Substitutions in a nanobody modelled against bacterial ATPase P

A lysine in a helix of ATPase P was the most distinctive residue of the site, offering both a positive charge and a long hydrocarbon stem beside an exposed β-strand. All structures and binding effects described here came from a predictive model, and none was measured at the bench.

Target sequence, possibly a single domain: MIQLNIPGNADAVIKNVVFDMNGTIAEDGIITDSVVQLLNELSKKVNIYVITSDTFGTASESVKDLIKCKLYIIKGKNSAEKKKDIVYKLGYSETVVIGNGHNDYAMFKQGFIGIGIMGVEGLSLKAALHCDIIIGKIEDAINLLLKPKRLIATLRY

Starting nanobody: QVQLQESGGGLVQPGGSLRLSCSASGSKQPLFLMGWYRQALGKQRELVANIFETGTKYYIDSVKGRFTISRDNAKNMVYLQMNSLKPEDTAVYFCNADEDDDDNFELANDYWGQGTQVTVSS

Predicted structure:
Amino acid sequence: MIQLNIPGNADAVIKNVVFDMNGTIAEDGIITDSVVQLLNELSKKVNIYVITSDTFGTASESVKDLIKCKLYIIKGKNSAEKKKDIVYKLGYSETVVIGNGHNDYAMFKQGFIGIGIMGVEGLSLKAALHCDIIIGKIEDAINLLLKPKRLIATLRY
Amino acid sequence: QVQLQESGGGLVQPGGSLRLSCSASGSKQPLFLMGWYRQALGKQRELVANIFETGTKYYIDSVKGRFTISRDNAKNMVYLQMNSLKPEDTAVYFCNADEDDDDNFELANDYWGQGTQVTVSS
């Protein structure tokens, strides 16, 4: 777990991190070695969950083989609501959510801290309206959690 | 196919205690997450408590310190000890389980019990 003592806020404990896959941890269906290494370092501290609609892509295989996490595959309609429901059932007040897409807006509203990734696919404006932090590189977002003083400095007064 | 069966509901006075039990049968995969939801008359179903296969627990604020969730992985049982019950705890309580799908990485099946009534009344 990660302990967060943010001045001006109640103390919090982060036990879960939920990542959307495409446009967040994967670019063009590929998860880089550096992201794999950082996610596996993060998995020593928190439970990692990855959400995707992609059943058979290269990124799904990399997650399955290389990263200590639970993979949620979402099929069909109402993807934003399904993402929100996953965050809710994991214990939303102890969960950080990280994504970029339009369909991430509902899970950003549900999670304790939302981190929007403004990378090569961009960050949906609808999703961004519900984020606490916007960051350009996924590696830097993972490092906010591995080096939580950075995260606290951003969220405090 | 996972089947969930709740027991232990009933009528109790305010300040009283109840212990809910849920047995899971038919699982061929580990039950990653088990827990309790409740639905009061005219309200939406809400999470009460969850417990992961690792023993990690989560509670909503209104039950913290009064309710204790536990599980017995050998028996595939989850329990909810409810102390200091209040009238606002009156609801149908549903057992929920999420099965860990080991090699498919598809969305795990989300299973529900039939529910057991808890009534807190003078």

Numbering is sequential along each chain and follows no antibody scheme. At the start, that lysine, target K89, formed salt bridges with binder D98 and D110, lay against L33, and hydrogen-bonded through its backbone to N50. Binder CDR3 also reached the target strand spanning C69 to I73. Each design was made from, and compared with, the best so far, termed the incumbent.

(1) F32->Y/N104->Y ranked higher than the starting nanobody and became the incumbent. In CDR1, Y32 kept the phenylalanine's packing against target Y49 and K70 and added a hydrogen bond to Y49. In CDR3, Y104 rested on target I73, whereas the asparagine had lacked a stable partner. Either gain may have offset the loss of the backbone hydrogen bond between binder L107 and target I73.

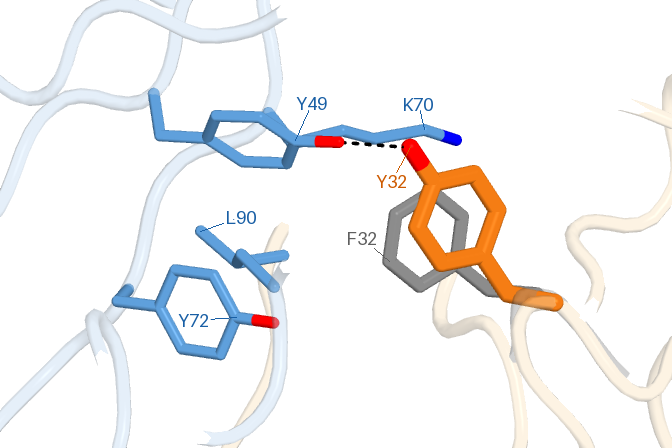
F32->Y near target Y49, K70, Y72 and L90, with the old side chain gray, the new one orange and target residues blue. Here and below, any dashes link polar atoms that lie close in one sampled model; the text goes by what most predictions agree on, which may be fewer bonds.

(2) Y58->T/E106->L underperformed the incumbent in silico. In CDR2, Y58 had packed on target G91 and E94 and hydrogen-bonded to S93, while the shorter threonine only grazed the surface. L106 packed on target K70 and Y72 and made backbone hydrogen bonds with L71 and I73, far more than the glutamate had done. These added contacts did not translate into a better rank.

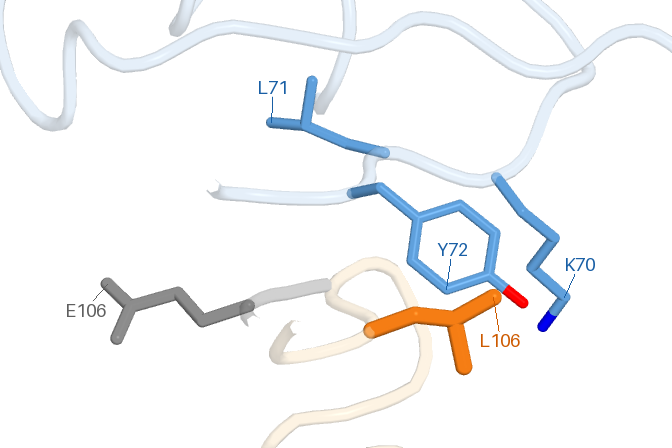
E106->L near target K70, L71 and Y72, with the old binder superposed on the new pose.

(3) D98->S/F105->L ranked lower. Both sites lay in CDR3. S98 replaced the salt bridge to target K89 with a hydrogen bond, typically a weaker link. F105 had packed on target K70 and Y72 and paired its backbone with L71 and I73, but leucine retained only the Y72 contact. Either loss could have been responsible.

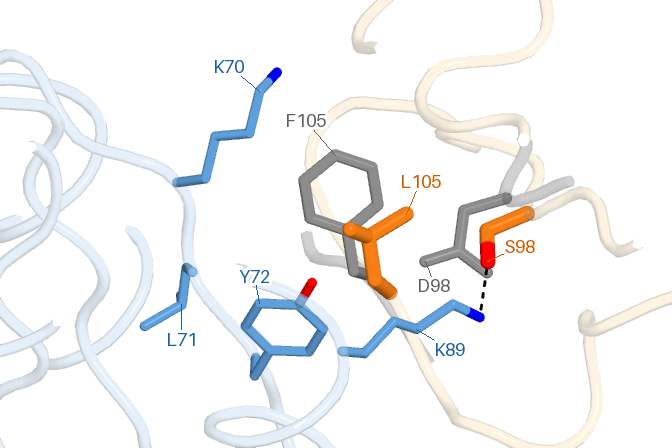
F105->L and D98->S with target K70, L71, Y72 and K89.

(4) D103->T/F105->Y also ranked below the incumbent. The pose shifted, and Y105 left target K70 and Y72 for K82, D85 and I86, keeping its backbone bond to I73 but not to L71. T103 bonded to the I73 backbone, where the aspartate had only brushed K64. The displaced loop apparently fitted less well.

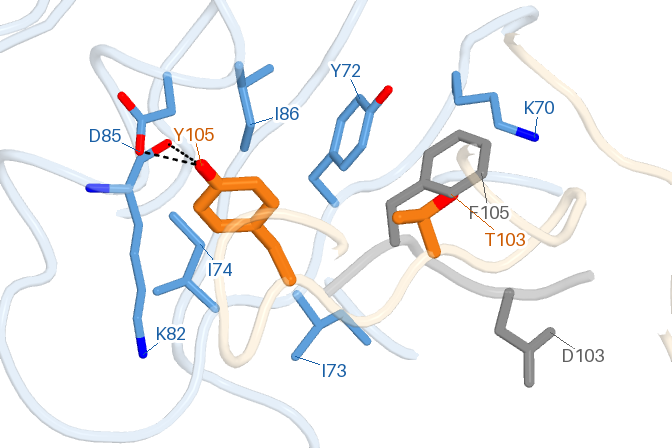
F105->Y and D103->T near target K70, Y72, I73, K82, D85 and I86, with the old binder superposed on the new pose.

(5) Y58->F/F105->M outperformed the incumbent in silico and replaced it. F58 gave up the hydrogen bond to target S93 but packed on Y92 as well as G91 and E94. M105 reproduced the phenylalanine's packing and backbone bonds along the strand. A flexible methionine may have settled there more easily than a rigid ring, although the two substitutions could not be separated.

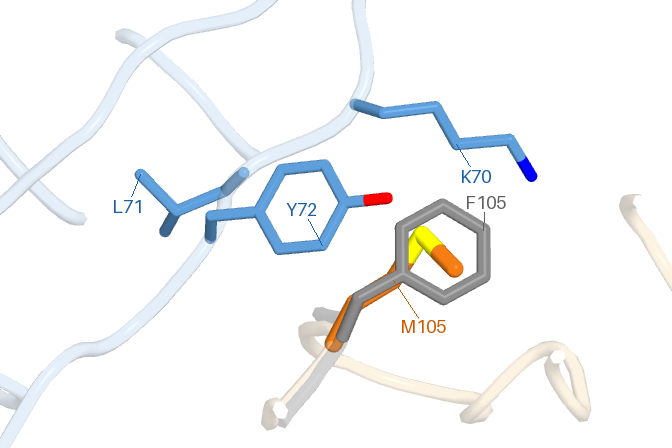
F105->M beside target K70, L71 and Y72.

(6) L33->P/D98->A ranked far lower. The complex could not be modelled with confidence, so the new contacts were unknown. In the incumbent, L33 in CDR1 had packed on target K89 and D98 had paired with its charge. Altering both probably left the lysine poorly held, and proline may also have strained the backbone.

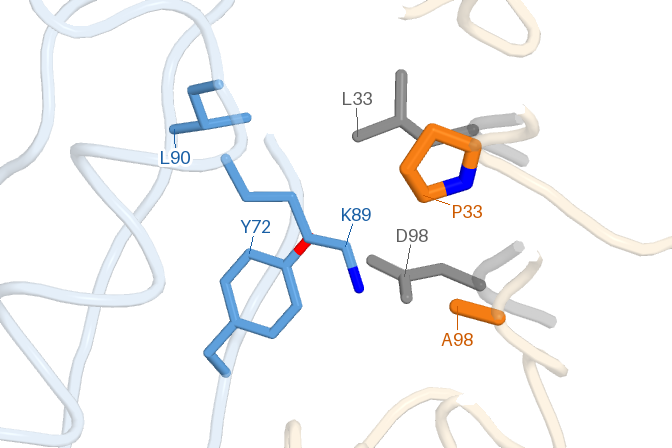
L33->P and D98->A with target Y72, K89 and L90.

(7) D103->Q/E106->M ranked about level with the incumbent, which was retained. Q103, like the aspartate, scarcely reached target K64. M106 turned a glancing contact with target I73 into packing, without evident benefit. Neither acidic side chain seemed important in this pose.

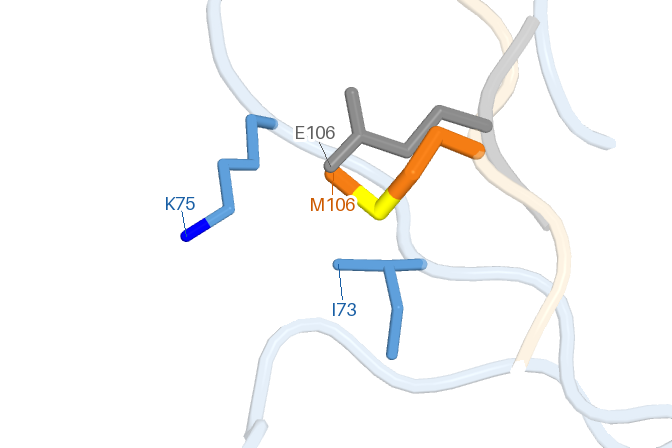
E106->M near target I73 and K75.

(8) E106->S/A108->I ranked higher and was carried forward. S106 lay against target L71 and I73, while position 108 had no lasting target contact before or after. Elsewhere, binder D98 gained a hydrogen bond to target Y72, M105 packed on K64, and L107 packed on K70. The benefit may therefore have come from reseating CDR3, with the small serine allowing a close approach.

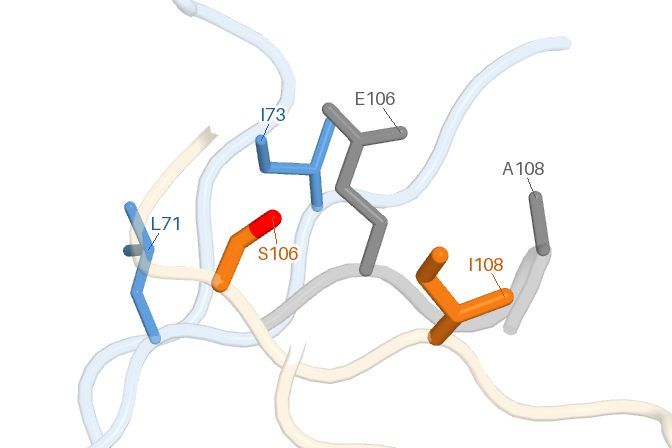
E106->S and A108->I near target L71 and I73, with the old binder superposed on the new pose.

(9) Q29->S/M105->P underperformed in silico. Position 29 in CDR1 stayed clear of the target. P105 exchanged the methionine's packing on target K64 for a backbone hydrogen bond to K70. The nanobody moved, costing framework Y37 its packing on target Y88 and L47 its backbone bond to that residue. Proline's rigidity plausibly drove the rearrangement.

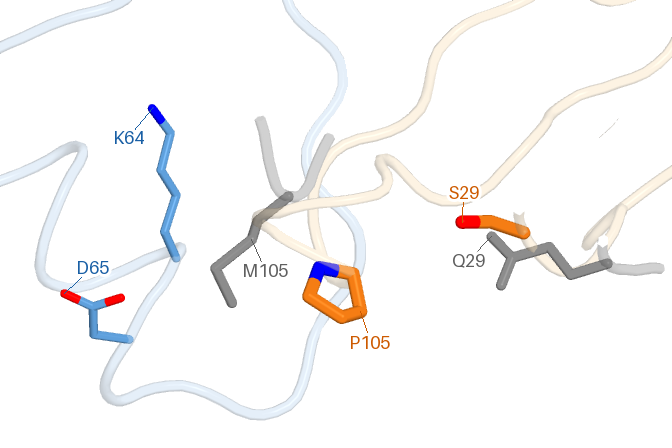
M105->P and Q29->S, shown with target K64 and D65.

(10) Y32->V/D98->Q ranked far below the incumbent. No reliable pose emerged. Valine lacked the ring and hydroxyl with which Y32 had engaged target Y49 and K70, and neutral glutamine could not reproduce the salt bridge to target K89. Two likely anchors were thus altered together, leaving their separate importance unresolved.

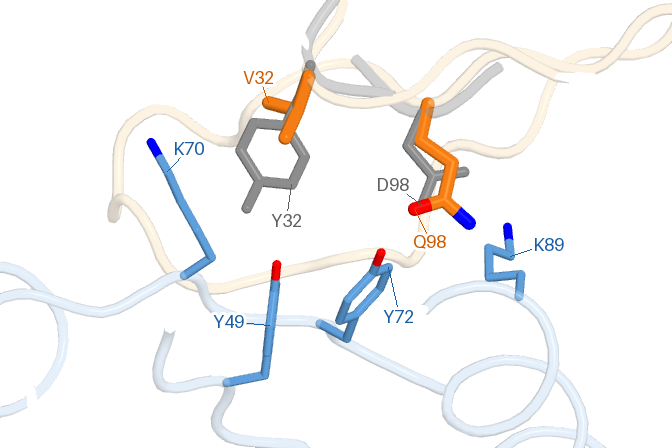
D98->Q and Y32->V near target Y49, K70, Y72 and K89, with the variant superposed on the earlier pose.

(11) F58->H/L107->H underperformed by a wide margin in silico. The model could not place this design confidently. F58 had packed on target G91, Y92 and E94, while L107 had lain against Y49, K70 and Y72 and bonded to the L71 backbone. A polar imidazole may have suited the ring faces and lysine stem around position 107 poorly.

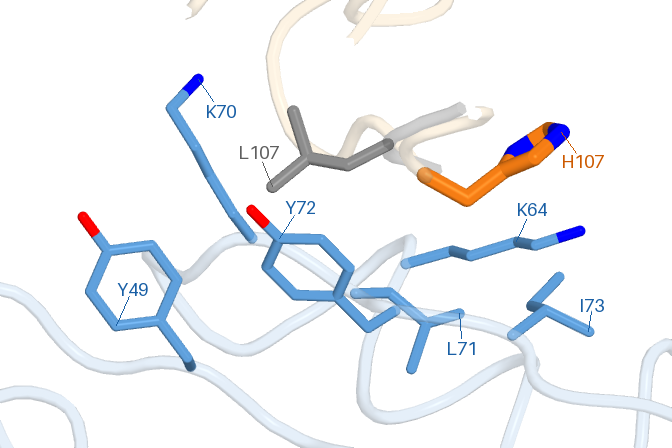
L107->H with target Y49, K64, K70, L71, Y72 and I73.

(12) N50->S/D98->E ranked far lower. S50 in CDR2 still hydrogen-bonded to the backbone of target K89, and E98 preserved the aspartate's contacts with K89 and Y72. However, binder S106 lost its packing on target L71 and I73, and L107 left Y49. The longer glutamate may have nudged CDR3, but the contacts explained the size of the drop poorly.

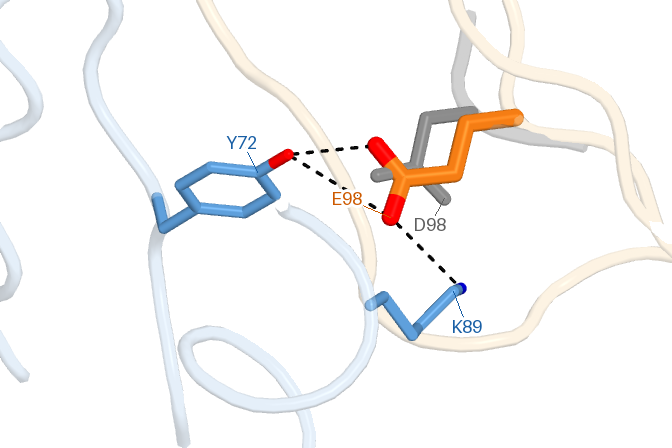
D98->E beside target Y72 and K89.

(13) D100->P/M105->F ranked lower than the incumbent. Proline in CDR3 removed the salt bridge to target K70, and F105 found no stable partner where methionine had packed on K64. Binder L107 also lost its packing on target Y49 and K70. Lost charge pairing and a stiffer loop were both plausible causes.

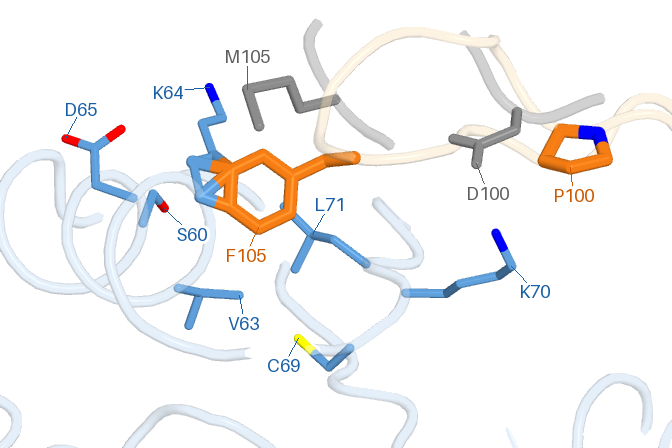
M105->F and D100->P with target S60, V63, K64, D65, C69, K70 and L71.

(14) Y32->K/L107->Q strongly underperformed in silico. K32 lost the tyrosine's contacts and brought a positive charge close to target K70, a probable source of repulsion. Polar Q107 kept none of the leucine's hold on the strand. The pose shifted, and the hydrogen bond from binder D98 to target Y72 disappeared.

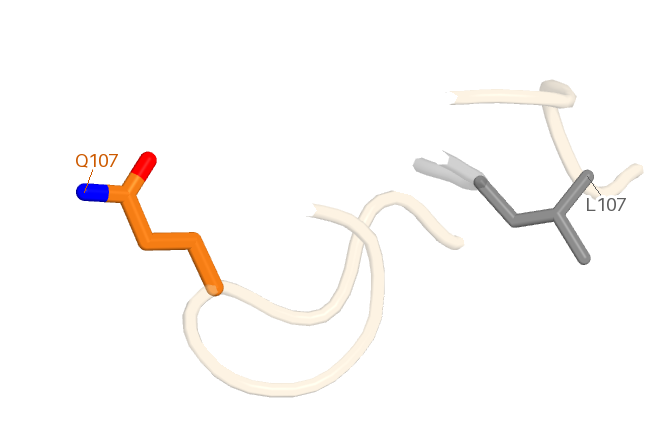
L107->Q, with the old binder superposed on the new pose and no target residue near enough to be drawn.

(15) F52->L/N96->K ranked far lower. Its binding mode was too uncertain to interpret. F52 in CDR2 had packed on target L90, which a smaller leucine might cover less well. N96, at the base of CDR3, had lain at the fringe of target K89, so a lysine there could have been repelled.

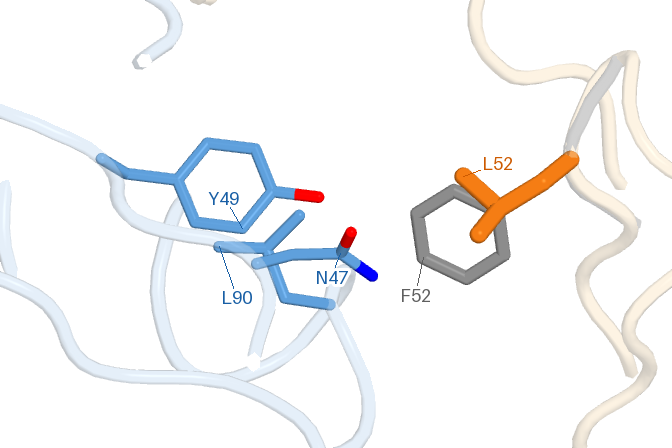
F52->L near target N47, Y49 and L90, with the variant superposed on the earlier pose.

(16) L31->P/N109->D ranked below the incumbent. Position 31 in CDR1 made no persistent target contact with either residue. In CDR3, D109 lost the asparagine's packing on target Y72, perhaps because a carboxylate favors solvent. Binder M105 moved from target K64 to K70, and S106 lost its packing on L71 and I73.

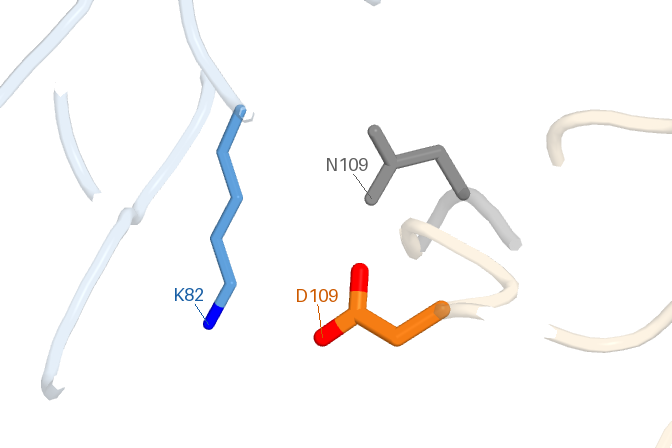
N109->D near target K82, with the old binder superposed on the new pose.

(17) F58->N/L107->V outperformed the incumbent in silico and succeeded it. Both new residues only skimmed the target, giving up their predecessors' packing, but the pose shifted. Framework I60 now packed on target Y88, which Y37 no longer did, and Y104 reached target D65 and L66. The smaller side chains may have permitted this arrangement, although their own contacts did not explain the gain.

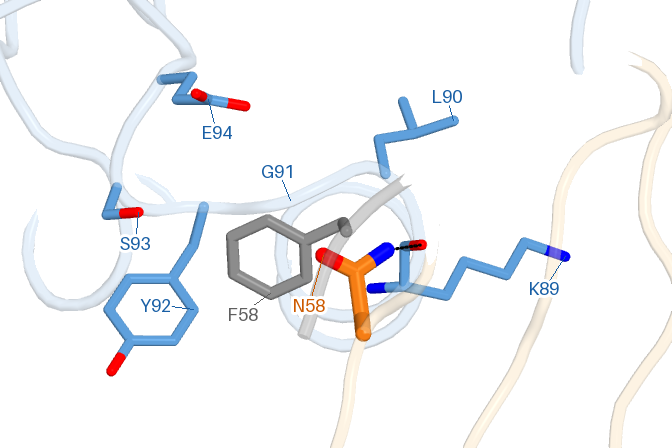
F58->N beside target K89, L90, G91, Y92, S93 and E94.

Design 17 was the best overall and ranked far higher than the start, with a confidently predicted interface. Relative to the start, it carried F32->Y/Y58->N/N104->Y/F105->M/E106->S/L107->V/A108->I.

Final nanobody: QVQLQESGGGLVQPGGSLRLSCSASGSKQPLYLMGWYRQALGKQRELVANIFETGTKNYIDSVKGRFTISRDNAKNMVYLQMNSLKPEDTAVYFCNADEDDDDYMSVINDYWGQGTQVTVSS

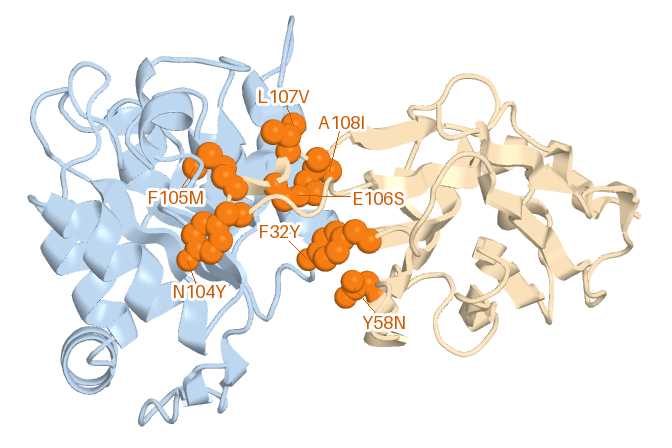
The final complex, with the target pale blue, the binder pale orange and side chains differing from the start as orange spheres.

The predictions favored a binder that enclosed target K89, with aspartate at 98 for the salt bridge and a hydrogen bond to Y72, leucine at 33 for packing, and asparagine at 50 for the backbone. Hydrophobic F52 covered target L90, while L47 and I60 covered Y88. Target K70 was best served by aspartate at 100 and tyrosine at 32, whose hydrogen bond to Y49 persisted.

The model also favored CDR3 pairing its backbone with target K64, C69 and L71. In the final pose, aromatic Y104 lay over target D65 to K68, flexible M105 packed among S60, V63, K64, C69 and L71, small S106 bonded to the strand, and hydrophobic I108 covered K70 and Y72. Position 58 did not need a ring.

The predictions disfavored designs with positive charge near target K70 or K89, any tested replacement of binder D98, polar residues at 107, or proline at 31, 33, 100 or 105. Because every substitution was tested in a pair, these preferences remained inferences about the individual positions.